Mutating a helical minibinder against an HxlR-type helix-turn-helix protein

The target, an HTH hxlR-type domain-containing protein from Pseudomonadota, possibly represented by a single domain, had this sequence: MLLILLENCPRRRIHKILDHKWNSMILYLLSQNPLRTGELQRCMPGISKKMLIQSLKELESYGLINRKVYEVIPPHVSYSLTDIGKKVVEPLFMLYEWADQNEEILDTIEKNMQKTK

The starting binder, 84 residues long, had this sequence: GRAARERRLDRRLAELEEEEEEVVDEFYDLIEEAKAIKTAADGGPLSEEGQRRLAAVAERMKKLMARYFRIVAEEEEVIEQLLQ

Here is the predicted structure of the unmutated complex.
């Protein structure tokens, strides 16, 4: 019996949300602390400010993060997870813990990726 | 063309980021000025001159706050154009 992943099934739906290059990492970082834009950029070397703002706008539109303007001195803008965002990030903890415990597997995969060059 | 447009927008974004840093630095300067005014009062009530100076710092901070949020809004507009 074939497993059929219909477009509207939960597996396809969550895949659409988390399949963007930076989105799951942003959610994971925000699960640790609320962060300012510059802090997020420094946590993810290689992300441009354009890509970061695009991802933040997208995640905000999904209702996964909040953007809060702090009218203090000096002022700043900070991002944090919504209640929905906190729930969505929970399975990412398991994935990232697995990755930390399986560096040898990751090394092997990366080595194989380089062989196609 | 499209590449030239993107280069212009990237330069504008860098300029806005630099302006943002300058505004934040000026906030810190004004914070230090406000502290100095209060330190000169030595825990007592502010003189009439001290009150005037502190009010001027507060007015400058209000203008800087407005400028900061204009800069942030322009950054967002430039980014939206880059994403087109």
């Amino acid at each position: 019996m074939l497993l059929i992943l219909l477009e509207n099934c939960p597996r396809r739906r969550i895949h659409k949300i988390l399949d963007h290059k930076w989105n799951s990492m942003i959610l994971y970082l925000l699960s640790q602390n609320p962060l300012r834009t510059g802090e997020l950029q420094r946590c993810m070397p290689g992300i441009s400010k354009k890509m970061l703002i695009q991802s933040l706008k997208e995640l905000e539109s999904y209702g996964l993060i909040n953007r809060k303007v702090y009218e203090v001195i000096p002022p700043h803008v900070s991002y944090s997870l919504t209640d929905i965002g906190k729930k969505v990030v929970e399975p990412l903890f398991m994935l990232y813990e697995w990755a930390d415990q399986n560096e040898e597997i990751l090394d092997t995969i990366e080595k194989n990726m380089q062989k196609t060059k | 063309g499209r590449a030239a447009r993107e280069r212009r927008l990237d330069r504008r974004l860098a300029e806005l980021e630099e302006e943002e840093e300058e505004v934040v630095d000026e906030f810190y300067d004004l914070i230090e000025e406000a502290k100095a005014i209060k330190t000169a009062a030595d825990g007592g009530p502010l003189s009439e001159e001290g009150q005037r100076r502190l009010a001027a710092v507060a007015e400058r901070m209000k203008k800087l706050m407005a400028r900061y949020f204009r800069i942030v809004a322009e950054e967002e507009e430039v980014i939206e154009q880059l994403l087109q």

The site on the target comprised a helical face (K49, K50, I53, Q54 and K57), strand residues (R67, V69, Y70, H76, V77 and Y79) and a loop running from E71 to P75. All structures and effects described here came from computation, and none was measured in an experiment. Each design was made from the running best and compared with it, and its mutations were carried forward only if it took that place. At first the running best was the starting binder, which could not be placed on the target with confidence.

Design 1 introduced Y68T/E75L in the binder's second helix, where neither original residue had contacts that could be assigned. The pair was predicted to destabilize the complex and was dropped. An aromatic ring and a negative charge had been removed together, but with the binding mode still uncertain, the structure offered no explanation.

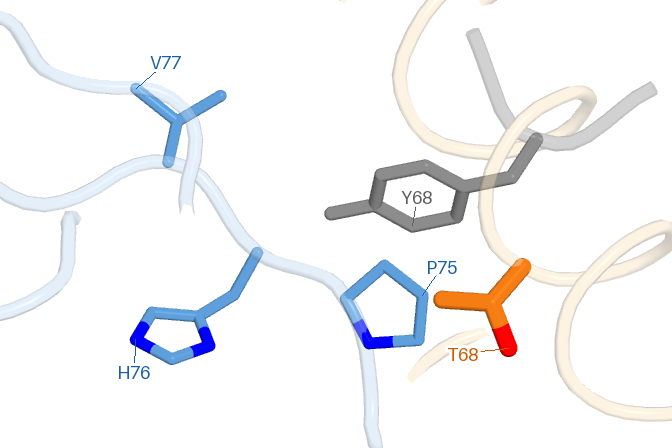
Y68T near target P75, H76 and V77, with the old side chain in gray, the new one in orange and the target's residues in blue. Each close-up shows one of several predicted models, with close polar atoms joined by dashes; the description keeps to bonds found in a majority of the models.

Design 2, Y68W/F69Y, exchanged neighboring aromatic residues of the second helix, whose partners were likewise unknown. The predicted effect was neutral, and the starting binder remained the running best. This variant did adopt a defined pose, however. W68 lay against target V69, P75, H76 and V77, while Y69 touched target V69 and E71 and formed a hydrogen bond with the latter. The surface evidently could accommodate large rings, though with no overall gain.

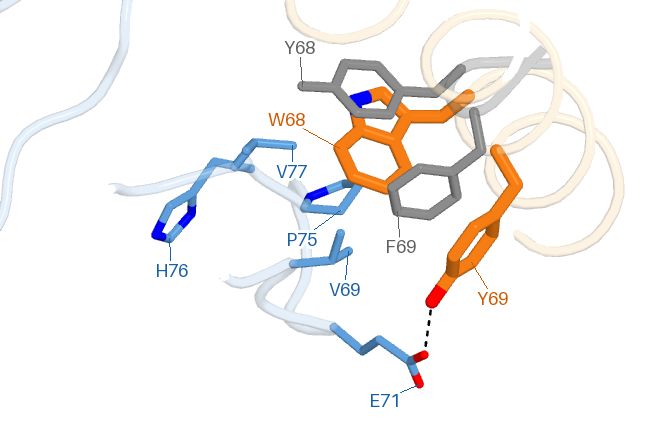
Y68W/F69Y with target V69, E71, P75, H76 and V77.

Design 3, E17R/E80A, replaced a glutamate in each binder helix, neither with an established partner. The predicted effect was negative, and the mutations were discarded. No reliable pose emerged. Making the binder more positive may have been unfavorable near a site rich in lysine, but the two mutations could not be judged separately.

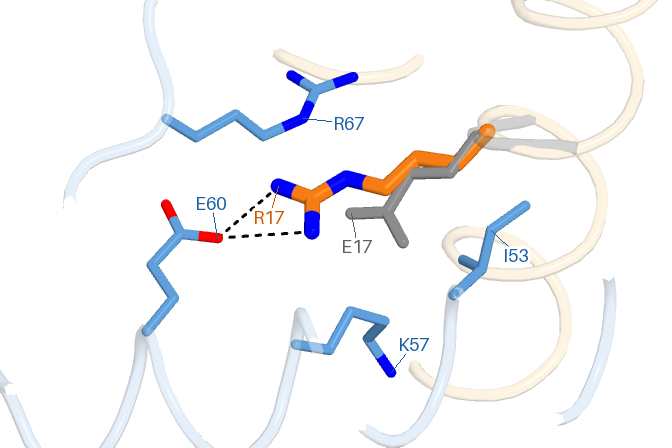
E17R, with the old binder laid onto the new pose and target I53, K57, E60 and R67 drawn.

Design 4 made the single mutation I79V in the second helix, at an isoleucine whose contacts were also undefined. It was predicted to stabilize the complex and became the running best. The binder now had a credible pose, with V79 resting on I53 and Q54 of the target's helical face. Valine keeps the branched, nonpolar character of isoleucine with one carbon fewer, which probably let the helices fit together more closely.

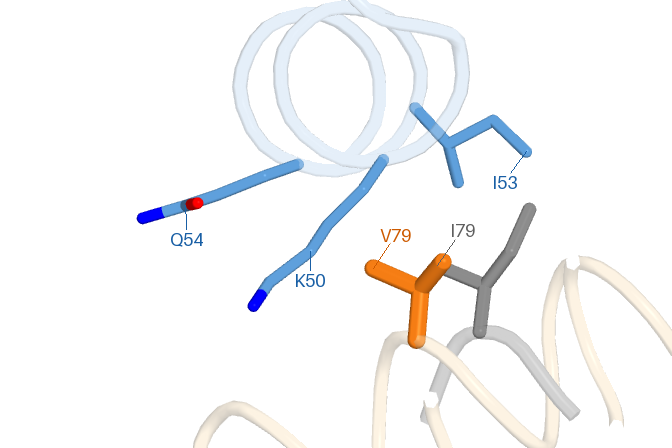
I79V with target K50, I53 and Q54.

In design 5, E75D shortened a second-helix glutamate that formed a salt bridge with target K49. The mutation was predicted to destabilize the complex and was not kept. The pose became uncertain again. Since aspartate carries the same charge, the likely problem was reach: its carboxylate sits one methylene group closer to the backbone.

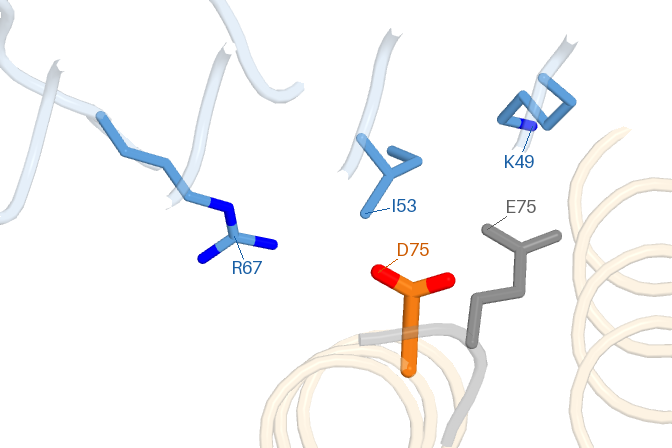
E75D with target K49, I53 and R67.

Design 6 carried F69M, replacing a ring that lay against target V69, E71 and P75. Predicted stability hardly changed, so the running best kept F69. Methionine retained the contacts with target V69 and E71 but not P75. Elsewhere, binder E76, V79 and L83 gained contacts with target K57, while binder E20 and E75 lost their salt bridges to K49 and L82 left K50. These gains and losses may have roughly balanced.

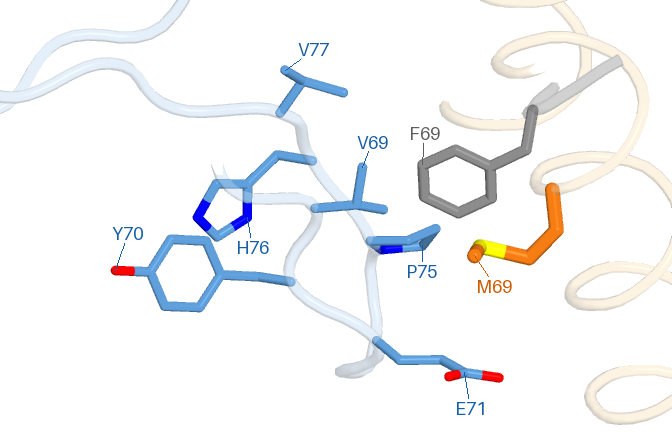
F69M with target V69, Y70, E71, P75, H76 and V77.

Design 7, E76K, reversed the charge of a second-helix residue that was paired with R67 on a target strand. The predicted effect was strongly negative, and the mutation was rejected. The binder no longer settled into a dependable pose. Lysine could not preserve the salt bridge and would probably have been repelled by target R67 and nearby K57.

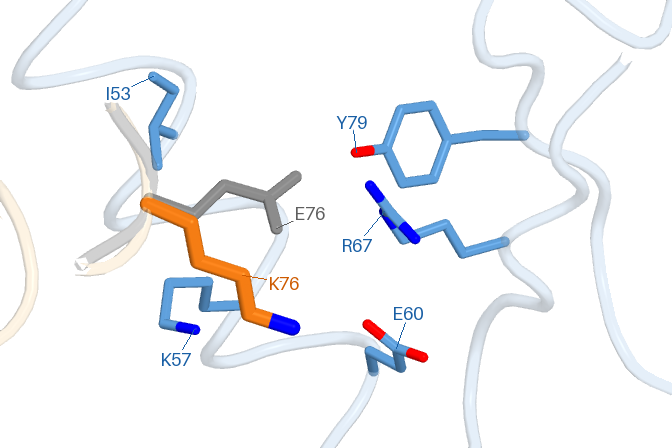
E76K laid onto the earlier design's pose, with target I53, K57, E60, R67 and Y79.

Design 8 introduced V24M in the first helix, where valine made no consistent contact with the target. The predicted effect was positive, and this design became the running best. M24 reached P74 in the target loop. A longer, flexible, nonpolar side chain apparently bridged a gap that valine could not, covering part of the proline ring.

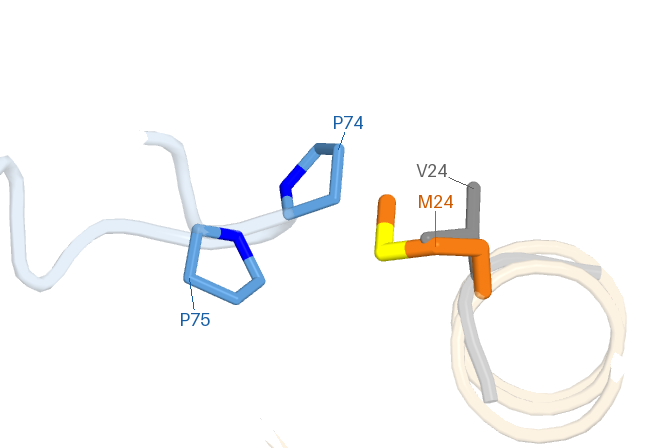
V24M with target P74 and P75.

In design 9, Y68F removed the hydroxyl group from a tyrosine that sat against target P75 and H76. The mutation was predicted to leave stability essentially unchanged, and tyrosine was retained. Phenylalanine touched the same residues, suggesting that the ring supplied the useful contact and the hydroxyl added little.

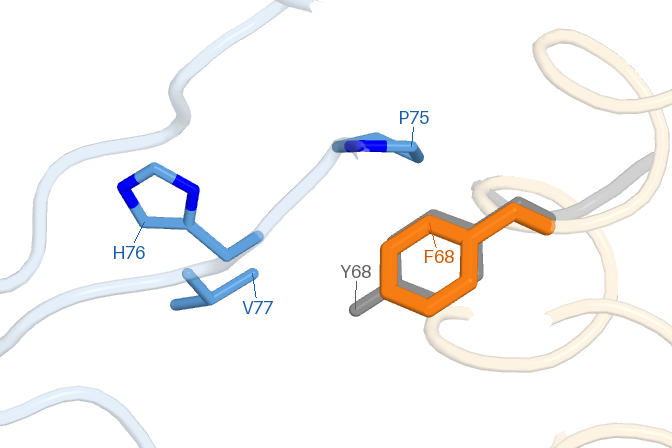
Y68F with target P75, H76 and V77.

Design 10 combined M61L/Y68S in the second helix. M61 had touched target I73, and Y68 had covered target P75 and H76. The pair was predicted to destabilize the complex severely and was discarded. No trustworthy pose remained. Loss of the ring was a plausible cause, since tryptophan and phenylalanine had been tolerated at binder position 68, but M61L might also have contributed.

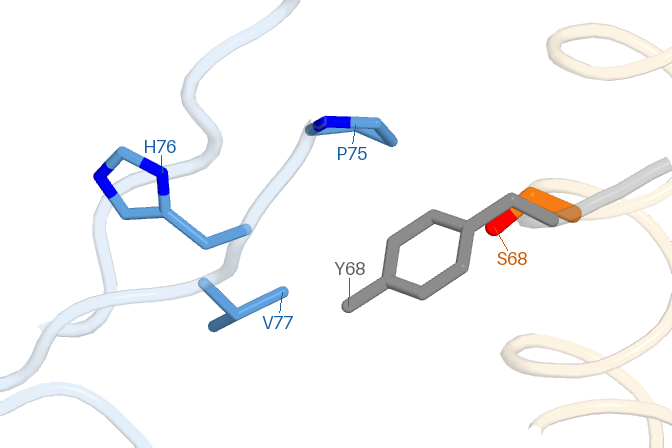
Y68S laid onto the earlier design's pose, with target P75, H76 and V77.

Design 11, E20D/E76H, altered salt bridges on both binder helices, from E20 to target K49 and from E76 to target R67. A large negative effect was predicted, and neither mutation was kept. D20 still paired with K49, whereas the new histidine lay against target I53 and K57 with no bridge to R67. That missing charge pair was the likelier cause, in line with E76K, although a cost from shortening E20 could not be excluded.

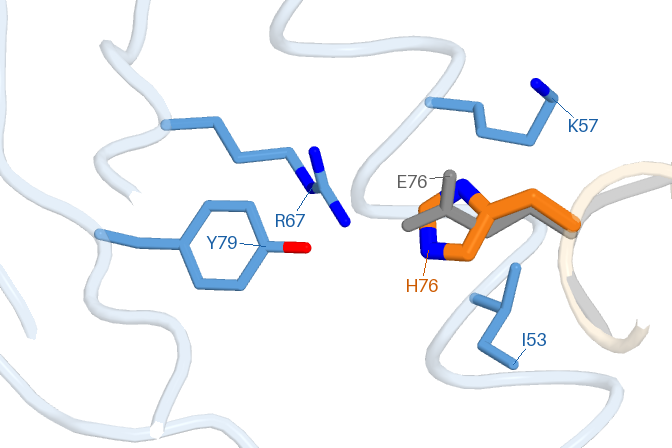
E76H with target I53, K57, R67 and Y79.

Design 12 made the mutation M65W at a second-helix methionine that nestled against target E71, V72, I73 and P75. It was predicted to destabilize the complex greatly, so methionine stayed. Tryptophan still touched E71, V72 and I73 but lost target P75. Its broad, rigid ring system probably could not follow the curve of the loop as the flexible methionine did.

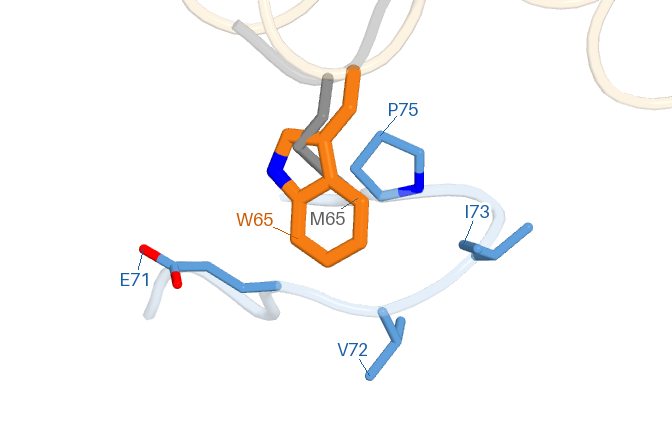
M65W with target E71, V72, I73 and P75.

Design 13, E20L/E76Y, put uncharged residues in place of the glutamates paired with target K49 and R67. The predicted effect was negative, and the running best stood. L20 only grazed K49. Y76 lay against target I53, K57 and R67 and formed hydrogen bonds with target R67 and Y79, while binder E80 gained a salt bridge to K57. These additions apparently did not make up for the original charge pairs.

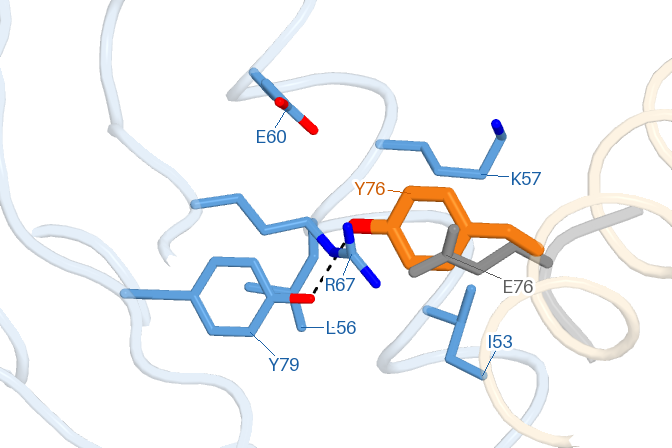
E76Y with target I53, L56, K57, E60, R67 and Y79.

Design 14 combined E76D/V79F, changing the partner of target R67 and the valine that rested on target I53 and Q54. The pair was predicted to destabilize the complex and was set aside. Locally, contacts increased: D76 bridged to target K57 and R67, F79 spread over target K50, I53, Q54 and K57, and binder D10 touched K50. Binder M65, however, lost its contacts with target E71, V72 and I73. The bulkier ring or the shorter acid may have shifted the binder away from the loop.

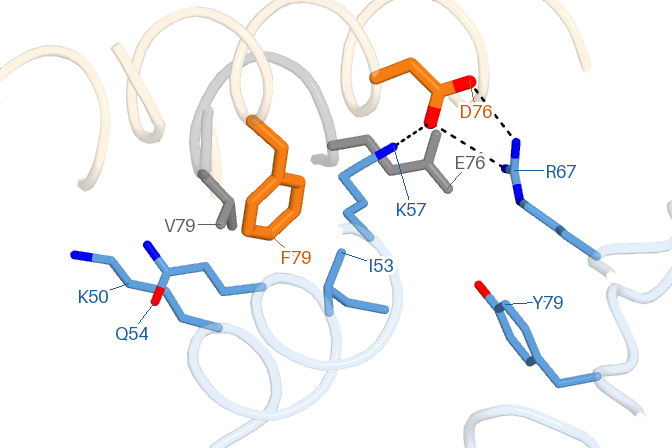
E76D/V79F with target K50, I53, Q54, K57, R67 and Y79.

Design 15 introduced F27I/L83Q. In the first helix, F27 had covered target I73, P74 and P75, and near the end of the second, L83 had touched target Q54. The mutations were predicted to stabilize the complex, and both entered the running best. I27 contacted only P74 and P75, Q83 stayed against Q54, and binder M24 moved from target P74 to P75. The smaller isoleucine may have allowed a better fit around the prolines, although this design alone could not apportion the benefit.

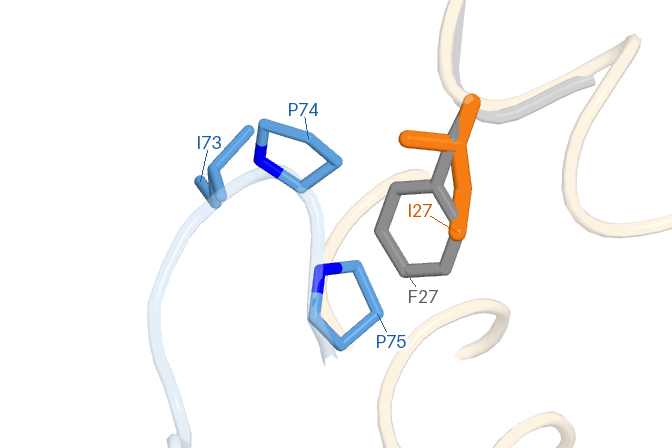
F27I with target I73, P74 and P75.

In design 16, M61E/E80D changed a methionine that touched target I73 and a glutamate that only brushed target K57. The predicted effect was positive, making this the new running best. E61 remained against I73, presumably through its methylene groups, and D80 formed a salt bridge with K57. That bridge offered a plausible explanation, as did the added negative charge near a basic site, but neither mutation was examined alone.

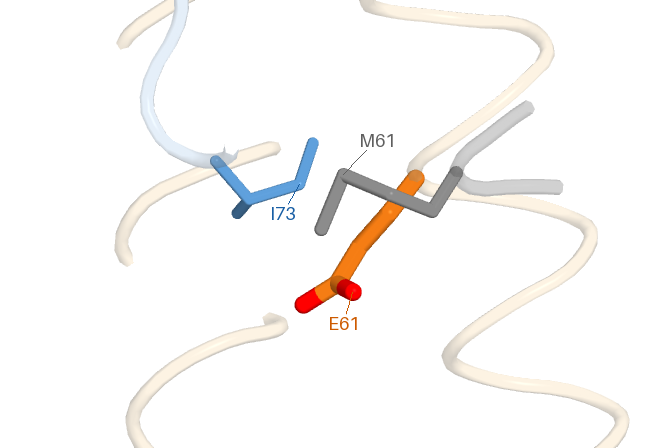
M61E with target I73.

Design 17, Q83L, restored the original leucine where binder Q83 lay against target Q54. No appreciable change in stability was predicted, and glutamine remained. Leucine touched the same residue. The position thus seemed indifferent to this exchange, which pointed to F27I as the more likely source of the gain in design 15.

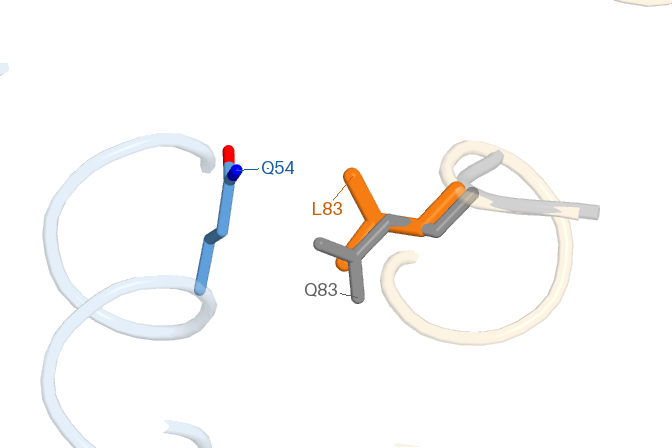
Q83L with target Q54.

Design 18 carried Y68E/V79L, replacing the ring on target P75 and H76 and the valine on target I53 and Q54. The predicted effect was strongly negative, and both mutations were dropped. The binder could no longer be positioned reliably. Either mutation might have been responsible, since every design lacking a ring at binder position 68 had fared poorly, and no residue larger than valine had proved advantageous at position 79.

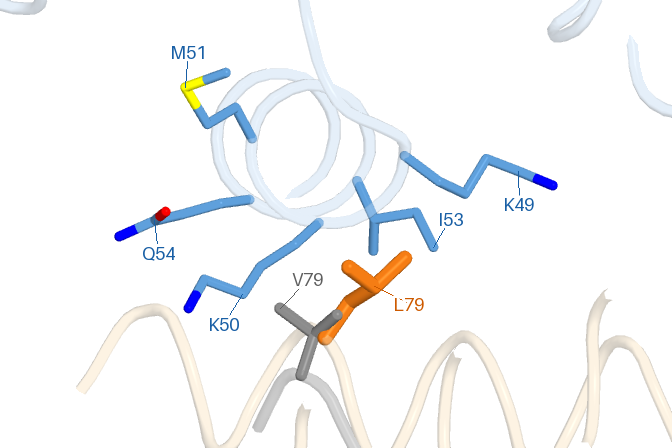
V79L laid onto the earlier design's pose, with target K49, K50, M51, I53 and Q54.

Design 19, Y28D/E61M, changed a first-helix tyrosine resting on target P74 and the glutamate beside target I73. The pair was predicted to destabilize the complex and was not adopted. M61 kept the contact with I73, but D28 had no lasting contact with the target. Uncovering the proline probably carried a cost, though reversing M61E may have done so too.

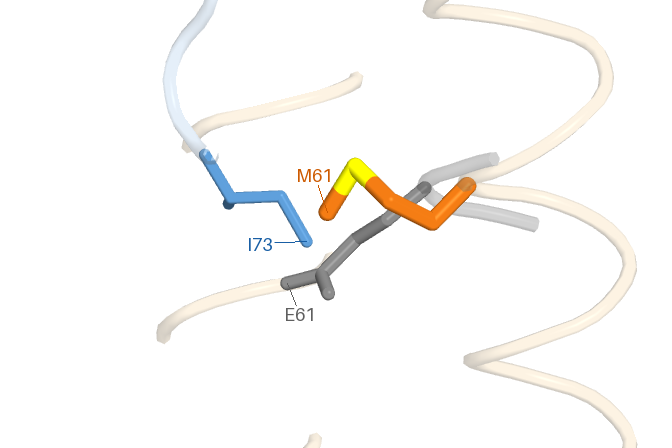
E61M with target I73.

The best design overall was design 16, which carried V24M/F27I/M61E/I79V/E80D/L83Q. It had a confidently modelled interface and was predicted to form a far more stable complex than the starting binder. Its sequence was: GRAARERRLDRRLAELEEEEEEVMDEIYDLIEEAKAIKTAADGGPLSEEGQRRLAAVAEREKKLMARYFRIVAEEEEVVDQLQQ

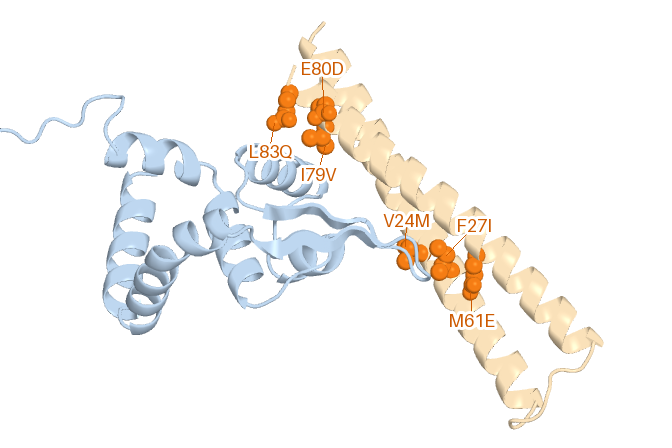
The whole final complex, with the target in pale blue, the binder in pale orange and the side chains that differ from the start as orange spheres.

At the target's basic residues, the predictions favored acidic side chains of suitable length. Binder E20 and E75 paired with target K49, D10 with K50, D80 with K57 and E76 with R67. Single mutations supported glutamate over aspartate at binder position 75 and over lysine at position 76. Beside these charges, a small branched valine at position 79 suited target I53 and Q54. Binder L13 and L82 lay against target K50 and E17 against K49, while position 83 accepted either glutamine or leucine against Q54.

Around the target loop, the predictions favored mostly nonpolar side chains that matched its shape. Flexible methionines suited binder positions 24 and 65, and I27, Y28 and I31 together covered target I73, P74 and P75, with E61 also touching I73. Position 68 appeared to need an aromatic ring against target P75 and H76, whereas position 69 accepted phenylalanine or methionine against target V69 and E71.

The clearest things to avoid, by these predictions, were a positive charge at binder position 76, a shortened acid at 75 and tryptophan at 65. Paired mutations also argued, less directly, against removing the rings at 28 and 68, neutralizing E20 and E76, or enlarging V79. The favored binder engaged the basic patch and the loop together, and extra contacts at one did not make up for losing hold of the other.